User: How does this nanobody sit on its target, a GyrI-like domain-containing protein from Aestuariimicrobium?

Target: MTEDVVQVRVRKVPEQQVVSLTRTVRVGQIDEHIERASQILGELAEPVAPVFVLYHGEVSEVTANPVEVCQPVRSLVGMPVRDEVVARVEPEHVEAYVTITKAETDYPEIMGAYGAVDEWVNRRRVVVSDSPREVYFADFSTARMDELVCDVAFPIEGYQGSLDTPTGQPARPHAG

Starting nanobody: EVQLVESGGGLVQAGGSLRLSCVASGITFGLERVAWYRQPPGNERDWVATIIFDLKLYADSVKGRFTVSRDNAKNTLYLQMNSLEPEDTATYYCWDQKHQIWGQGTLVTVSS

A model of the two together, with the target as the first chain:
């Protein structure tokens, strides 16, 4: 058995103008929702950063809760209001994250990544300042199972160490 | 003074249920990270469950059997433990990361 070295890294994320689409789904519906939402949002406005996903409650085979798919865009100016699409500003923040493979994004494997960041936050005495998110920076549909596709990230405050250089490249849409 | 006080532990037969409470005084359980840990007799303290905003995380050994929750109005964190087994016997501790404090613990004993 190979012991994986999980490395938590820290980066600064600039303020983002975001369009998002939320549906109440069970765990088996997440991939389809992310794919459809990414398509809708990407056609609505010019993407400028990876799609990220927020979970507004536990999602399981028997429990459904809102899942918000967020697309950072170049501008919210002139955006038409749509019933299911929300335009909002995601604040500038610092986040701790781990990068995981396509295989590791599946449930329950992904919970290991959340656990790793949670443990790191606890040991460092930093404060989680906003909801954890999954940031999909790669073309999920074409990636191999061992390719890196997602960051599991916790916004934090109180960190005083080295930061990674942020990237501005938009991610390819998540394909369920 | 900031204190976390656990309660609800006791002796229960295998297959039974208990609900633990952790009441904070001197602080408010906010949206920050709060957690349950347990220390089995003669062993190190193991992580059990965490709440961060709307996210709930569980150790594999308790997933499906334990539910963590909180009541912000009562400044209380809960751990509902169902389908208890003798391996769940431990002293259970509440942890508040922001203030870096532990409670005194509450003992849970599960008889076979």
């Amino acid at each position: 058995m190979t012991e994986d070295v999980v490395q938590v890294r820290v980066r600064k994320v600039p303020e983002q103008q975001v369009v998002s689409l939320t549906r109440t789904v069970r765990v088996g519906q997440i991939d389809e929702h992310i794919e459809r939402a990414s398509q809708i949002l990407g056609e609505l406005a010019e993407p400028v950063a990876p799609v990220f996903v927020l979970y507004h409650g536990e999602v399981s085979e028997v429990t459904a809760n809102p899942v918000e798919v967020c697309q950072p865009v170049r501008s919210l100016v002139g955006m038409p209001v749509r019933d299911e699409v929300v335009a909002r500003v995601e604040p500038e923040h610092v986040e701790a994250y781990v990068t995981i493979t396509k295989a590791e994004t599946d449930y329950p494997e992904i919970m290991g990544a959340y656990g790793a960041v949670d443990e790191w936050v606890n040991r460092r005495r930093v404060v989680v300042s906003d909801s954890p998110r999954e940031v999909y920076f790669a073309d999920f549909s074409t990636a191999r199972m061992d390719e890196l596709v997602c960051d599991v990230a916790f916004p934090i405050e109180g960190y005083q160490g080295s930061l990674d250089t942020p990237t501005g490249q938009p991610a390819r849409p998540h394909a369920g | 003074e900031v204190q976390l006080v656990e309660s609800g532990g006791g002796l229960v037969q295998a297959g039974g249920s208990l609900r633990l409470s952790c009441v904070a005084s001197g602080i408010t359980f906010g949206l920050e990270r709060v957690a349950w840990y347990r220390q089995p007799p003669g062993n190190e303290r193991d992580w059990v469950a965490t709440i961060i905003f709307d996210l709930k995380l569980y150790a594999d050994s308790v997933k499906g059997r334990f539910t963590v929750s909180r009541d912000n109005a009562k400044n209380t964190l809960y751990l509902q433990m169902n389908s208890l087994e003798p391996e769940d016997t431990a002293t259970y501790y509440c942890w508040d990361q922001k203030h870096q404090i532990w409670g005194q613990g509450t003992l849970v004993t599960v008889s076979s």

Expert: In sequential numbering along each chain, binder CDR2 residues Ile52, Phe53, Leu55 and Leu57 cover a target patch including Tyr114, Val128, Pro132 and Phe154. Binder Arg33 in CDR1 pairs with target Asp118, and CDR3 reaches the backbone of target Val126. All structures and binding effects here are a model's presumably reasonable guesses, not measurements.

User: What does binder phenylalanine 53 to isoleucine do?

Expert: Phe53 lies along the target's Val128 to Ser131 loop. The edit is predicted to impair binding, and the candidate cannot be placed reliably. A flat ring probably covers this loop better than a branched chain.

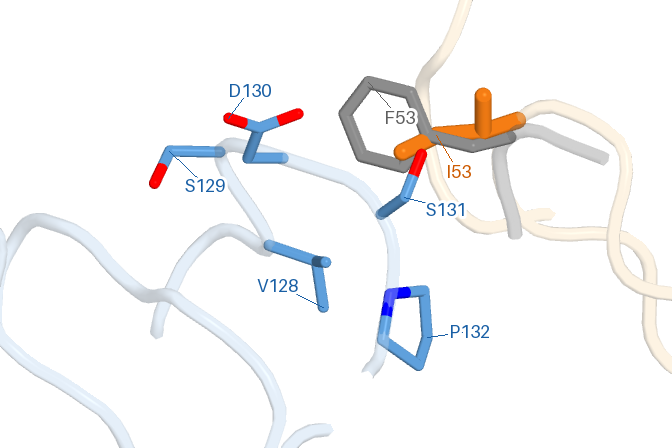
Phenylalanine 53 to isoleucine, overlaid on the parent's pose near target Val128 to Pro132, with the old side chain gray, the new orange and target residues blue. Here and below, any dashes link polar atoms that lie close in one sampled model; the text follows the consensus of the predictions, so the two can differ.

User: And aspartate 54 to histidine?

Expert: Asp54 touches target Gly57. This candidate is far more likely to bind, by the model, and becomes the parent. His54 also reaches target His56, and binder Lys56 meets target Glu58. Removing a negative charge near that glutamate may help.

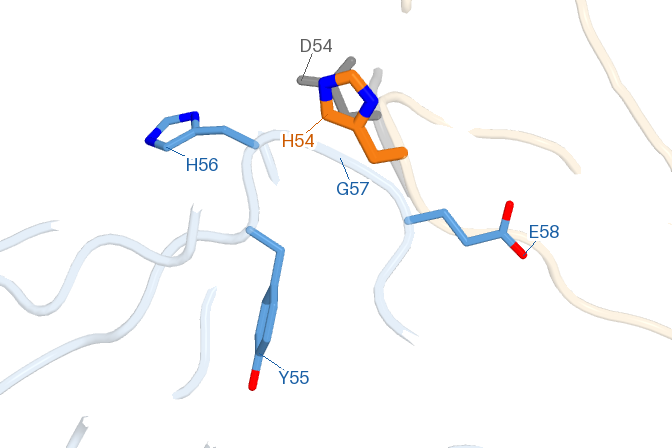
Aspartate 54 to histidine, beside target Tyr55 to Glu58.

User: What about arginine 33 to threonine, histidine 54 to asparagine, leucine 55 to isoleucine and lysine 56 to leucine?

Expert: On the target, Arg33 engages Asp118 and Asn122, His54 touches His56 and Gly57, Leu55 meets Tyr114 and Phe154, and Lys56 pairs with Glu58. The calculation disfavors the combination. Asn54 gains a hydrogen bond to target Tyr55's backbone, but losing both salt bridges may outweigh it.

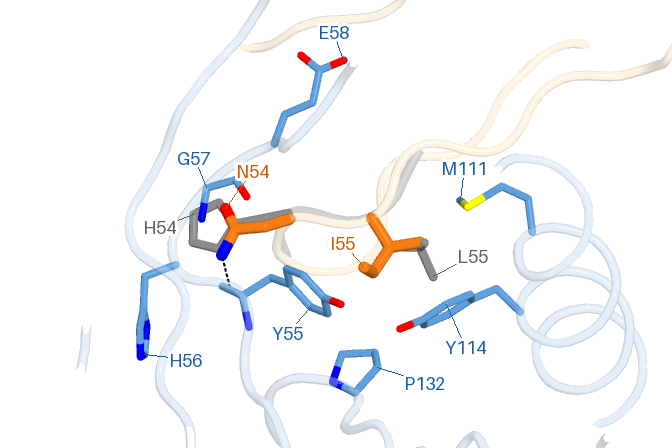
Histidine 54 to asparagine and leucine 55 to isoleucine, near target Tyr55, Tyr114 and Pro132.

User: Arginine 33 to lysine, histidine 54 to tyrosine and leucine 57 to arginine?

Expert: Arg33 and His54 hold those same contacts, while Leu57 rests against target Tyr114, Gly115 and Asp118. The set is computed to be strongly unfavorable, with no dependable placement. Charge may suit Leu57's site poorly, though no edit is isolated.

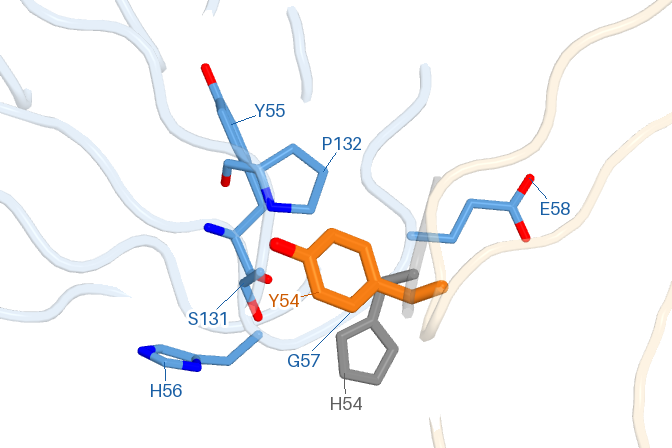
Histidine 54 to tyrosine, overlaid on the parent's pose near target Tyr55 to Glu58.

User: Arginine 33 to histidine, isoleucine 52 to leucine and lysine 56 to proline?

Expert: Ile52 touches target Val128 and Phe154, and the other two supply the salt bridges. By the model, binding is less likely. His33 hydrogen-bonds to target Asp118 and Pro56 touches target Glu58, but both charge pairs disappear, a plausible cost.

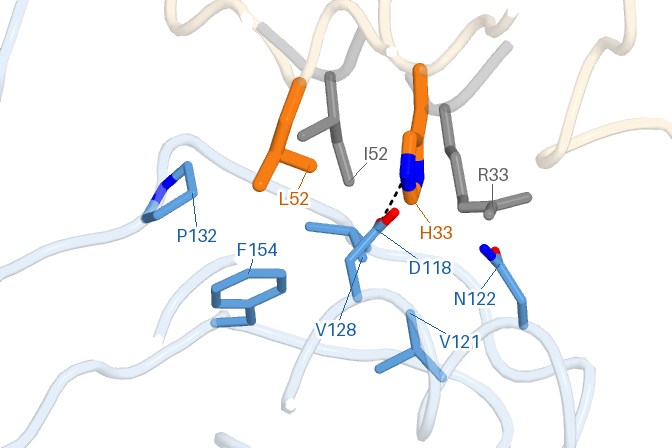
Isoleucine 52 to leucine and arginine 33 to histidine, near target Asp118, Val128 and Phe154.

User: What about arginine 33 to methionine alone?

Expert: Arg33 bonds with target Asp118 and Asn122. Replacing it is predicted to impair binding greatly, and no trustworthy arrangement emerges. Methionine is long but uncharged, suggesting that this parent depends on arginine's polar tip.

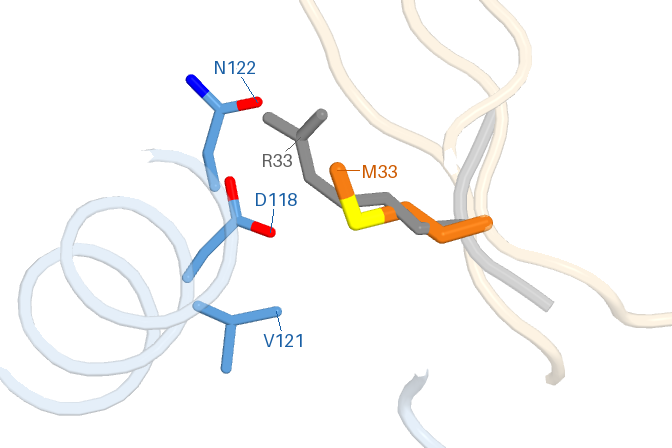
Arginine 33 to methionine, overlaid on the parent's pose near target Asp118 and Asn122.

User: Isoleucine 52 to valine, histidine 54 to asparagine, leucine 55 to valine and lysine 98 to arginine?

Expert: On the target, Ile52 and Leu55 cover Val128, Phe154 and Tyr114, His54 meets His56 and Gly57, and Lys98 grazes Val127. The calculation favors this candidate, making it the parent. Asn54 bonds to target Tyr55's backbone, Arg98 forms a salt bridge with target Glu157, and the valines retain nonpolar contacts. Either new polar link could contribute.

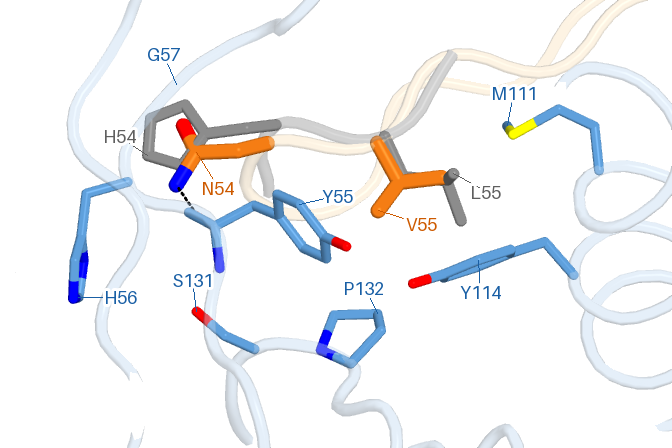
Histidine 54 to asparagine and leucine 55 to valine, near target Tyr55, Tyr114 and Pro132.

User: Valine 52 to isoleucine, phenylalanine 53 to leucine, lysine 56 to serine and leucine 57 to isoleucine?

Expert: Their target partners include Val128, the loop running on to Pro132, Glu58 and Tyr114, respectively. The model finds binding far less likely and gives no reliable placement. Losing the ring and a salt bridge together may explain it.

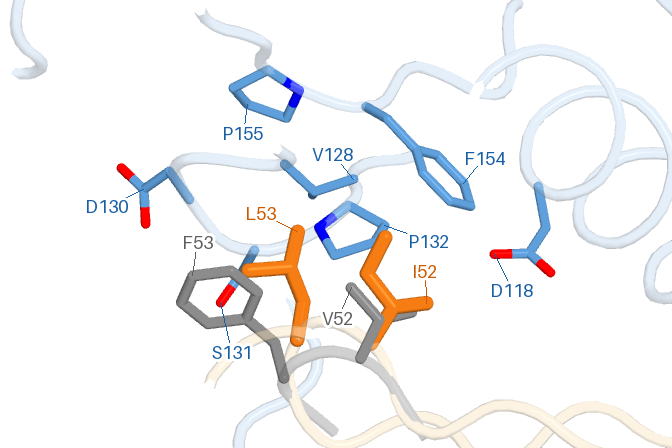
Phenylalanine 53 to leucine and valine 52 to isoleucine, overlaid on the parent's pose near target Val128, Pro132 and Phe154.

User: How about valine 55 to isoleucine?

Expert: Val55 sits against target Tyr114 and Pro132. Predicted binding is essentially unchanged, so the parent stays. Isoleucine touches the same residues, its extra carbon apparently adding little.

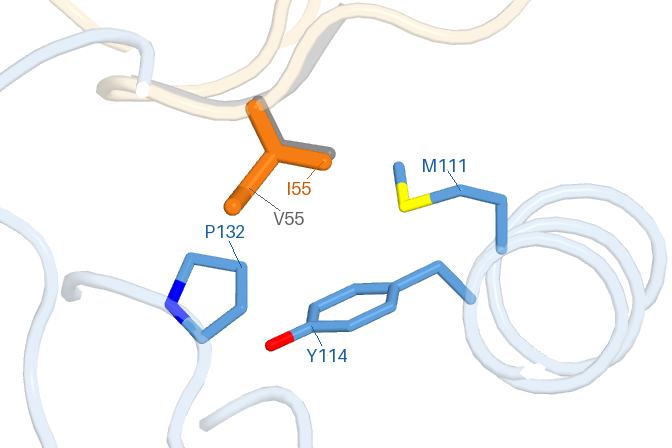
Valine 55 to isoleucine, beside target Met111, Tyr114 and Pro132.

User: Arginine 33 to leucine, tryptophan 95 to tyrosine and glutamine 100 to tyrosine?

Expert: Arg33 pairs with target Asp118, while Trp95 and Gln100 contact target Arg125. The calculation strongly disfavors the candidate and leaves its position uncertain. Disturbing both sites may be responsible, but the effects cannot be separated.

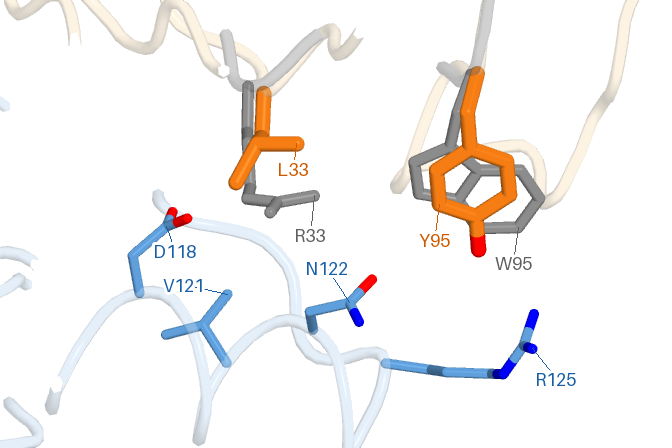
Arginine 33 to leucine and tryptophan 95 to tyrosine, overlaid on the parent's pose near target Asp118 and Arg125.

User: Lysine 56 to valine, leucine 57 to proline, glutamine 97 to histidine and arginine 98 to histidine?

Expert: Lys56 and Arg98 pair with target glutamates, Leu57 leans on the target's Tyr114 helix, and Gln97 bonds to target backbone at Val121 and Val126. These edits are computed to be very unfavorable, yielding no credible arrangement. Both charge pairs probably vanish, and proline may distort CDR2.

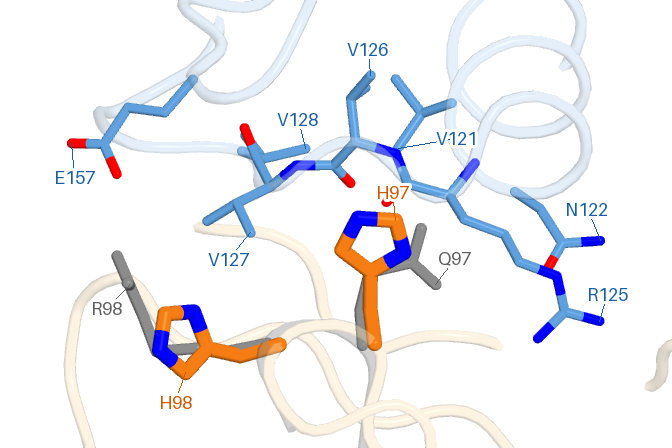
Glutamine 97 and arginine 98 to histidine, overlaid on the parent's pose near target Val126 and Glu157.

User: Glycine 30 to proline, glutamine 97 to asparagine and glutamine 100 to asparagine?

Expert: Gly30 has no lasting target contact, Gln97 makes those backbone bonds, and Gln100 bonds to target Arg125's backbone. The trio is predicted to improve binding and is carried forward. Asn97 bonds to target backbone at Val126 and Val128, while Pro30 and Asn100 lack stable contacts. The shorter amide may fit this loop better, or proline may stiffen CDR1.

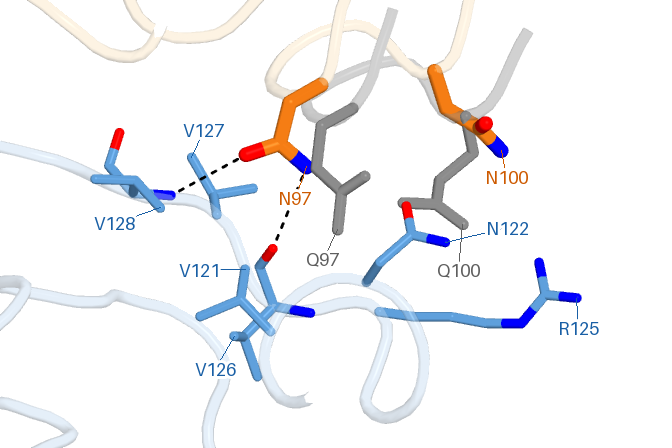
Glutamines 97 and 100 to asparagine, near target Arg125 to Val128.

User: Arginine 33 to lysine, asparagine 54 to isoleucine and arginine 98 to serine?

Expert: These bond to target Asp118, Tyr55 and Glu157, respectively. Binding becomes much less likely, by the model, with no clear placement. Isoleucine's side chain cannot hydrogen-bond and serine has no charge, so several links probably fail together.

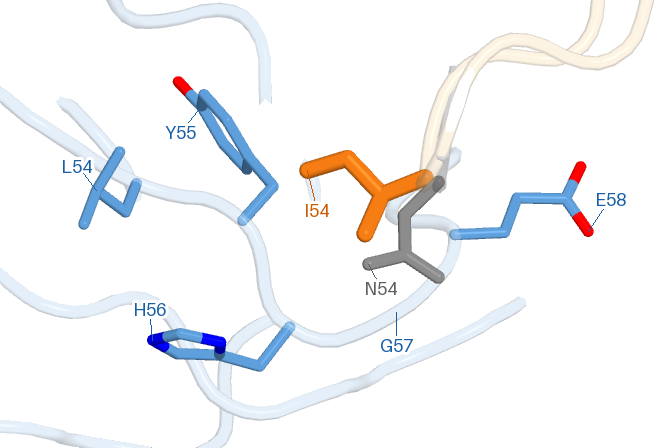
Asparagine 54 to isoleucine, overlaid on the parent's pose near target Tyr55 to Glu58.

User: Glutamate 32 to asparagine, arginine 33 to leucine and valine 55 to isoleucine?

Expert: On the target, Glu32 brushes Val128 and Ser129, Arg33 holds Asp118 and Val128, and Val55 meets Tyr114 and Pro132. The computed effect is about neutral, and the parent stays. Leu33 still touches target Val128, Asn32 bonds to that valine's backbone, and binder Thr50 regains a hydrogen bond to target Asp118. These may offset the lost salt bridge.

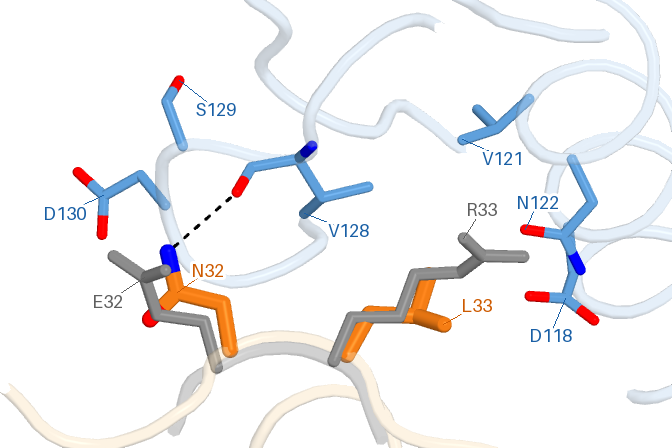
Arginine 33 to leucine and glutamate 32 to asparagine, near target Asp118 and Val128.

User: What does tryptophan 95 to threonine do?

Expert: Trp95 only skims target Asn122. The edit is heavily disfavored by the calculation. Thr95 makes no persistent contact, and binder Arg33 and Asn97 lose bonds to the target backbone. Tryptophan's own contact hardly explains this; its bulk may support neighboring loops.

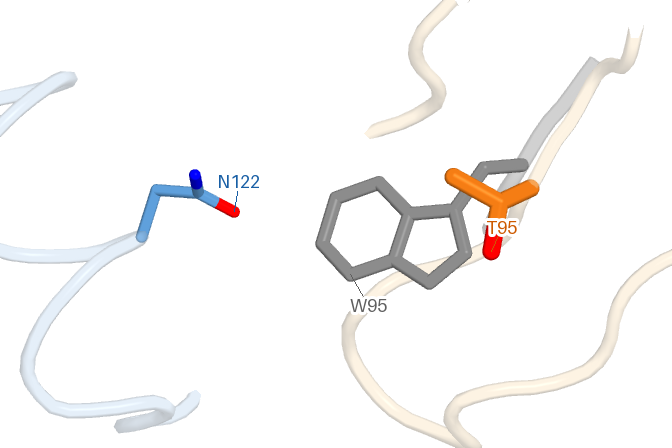
Tryptophan 95 to threonine, beside target Asn122.

User: And asparagine 97 to tyrosine?

Expert: Asn97 bonds to target backbone at Val126 and Val128. Tyrosine is predicted to impair binding severely. It lies against target Asn122 without those bonds, and binder Arg98 loses target Glu157. The ring probably cannot fit where the amide does.

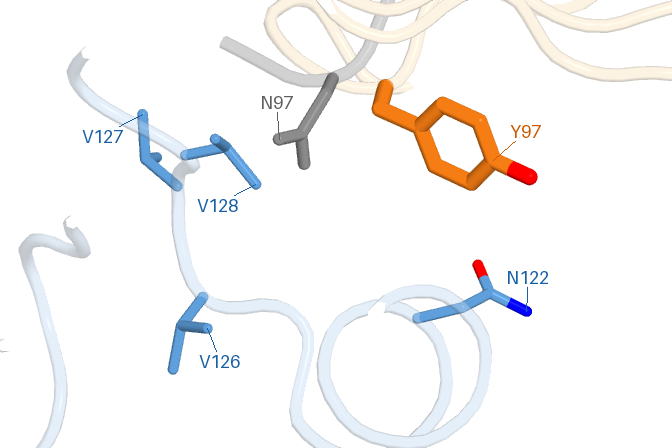
Asparagine 97 to tyrosine, near target Asn122 and Val126 to Val128.

User: Which design comes out best, and what does this target want?

Expert: The best carries Pro30, Val52, Asn54, Val55, Asn97, Arg98 and Asn100 and is far more likely to bind than the start, by the model, with a confidently predicted interface.

Its sequence: EVQLVESGGGLVQAGGSLRLSCVASGITFPLERVAWYRQPPGNERDWVATIVFNVKLYADSVKGRFTVSRDNAKNTLYLQMNSLEPEDTATYYCWDNRHNIWGQGTLVTVSS

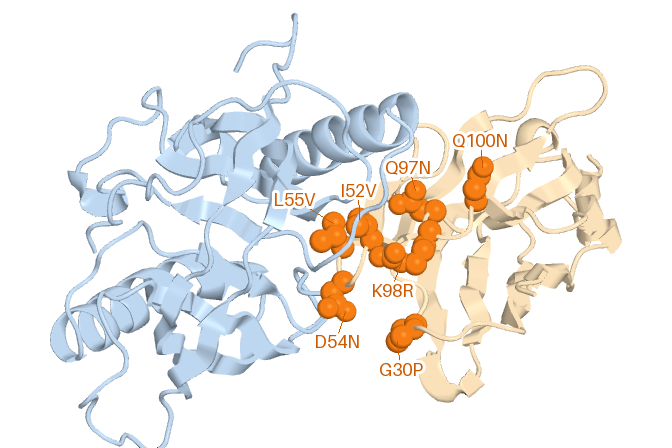
The whole complex, with the target pale blue, the binder pale orange and side chains differing from the start as orange spheres.

The predictions favor a nonpolar CDR2 center: an aromatic ring at binder position 53 along the target's Val128 to Pro132 loop, with aliphatic side chains at 52, 55 and 57. Valine and isoleucine serve about equally at 55. Around it, they favor small amides at binder positions 54 and 97 to hydrogen-bond with target backbone, and positive Arg33, Lys56 and Arg98 facing target Asp118, Glu58 and Glu157.

They disfavor removing the binder's Phe53 ring, shrinking Trp95 or putting a bulky ring at 97. Candidates that give up salt bridges generally fare worse, and leucine at 33 is tolerated only in a candidate that gains hydrogen bonds nearby.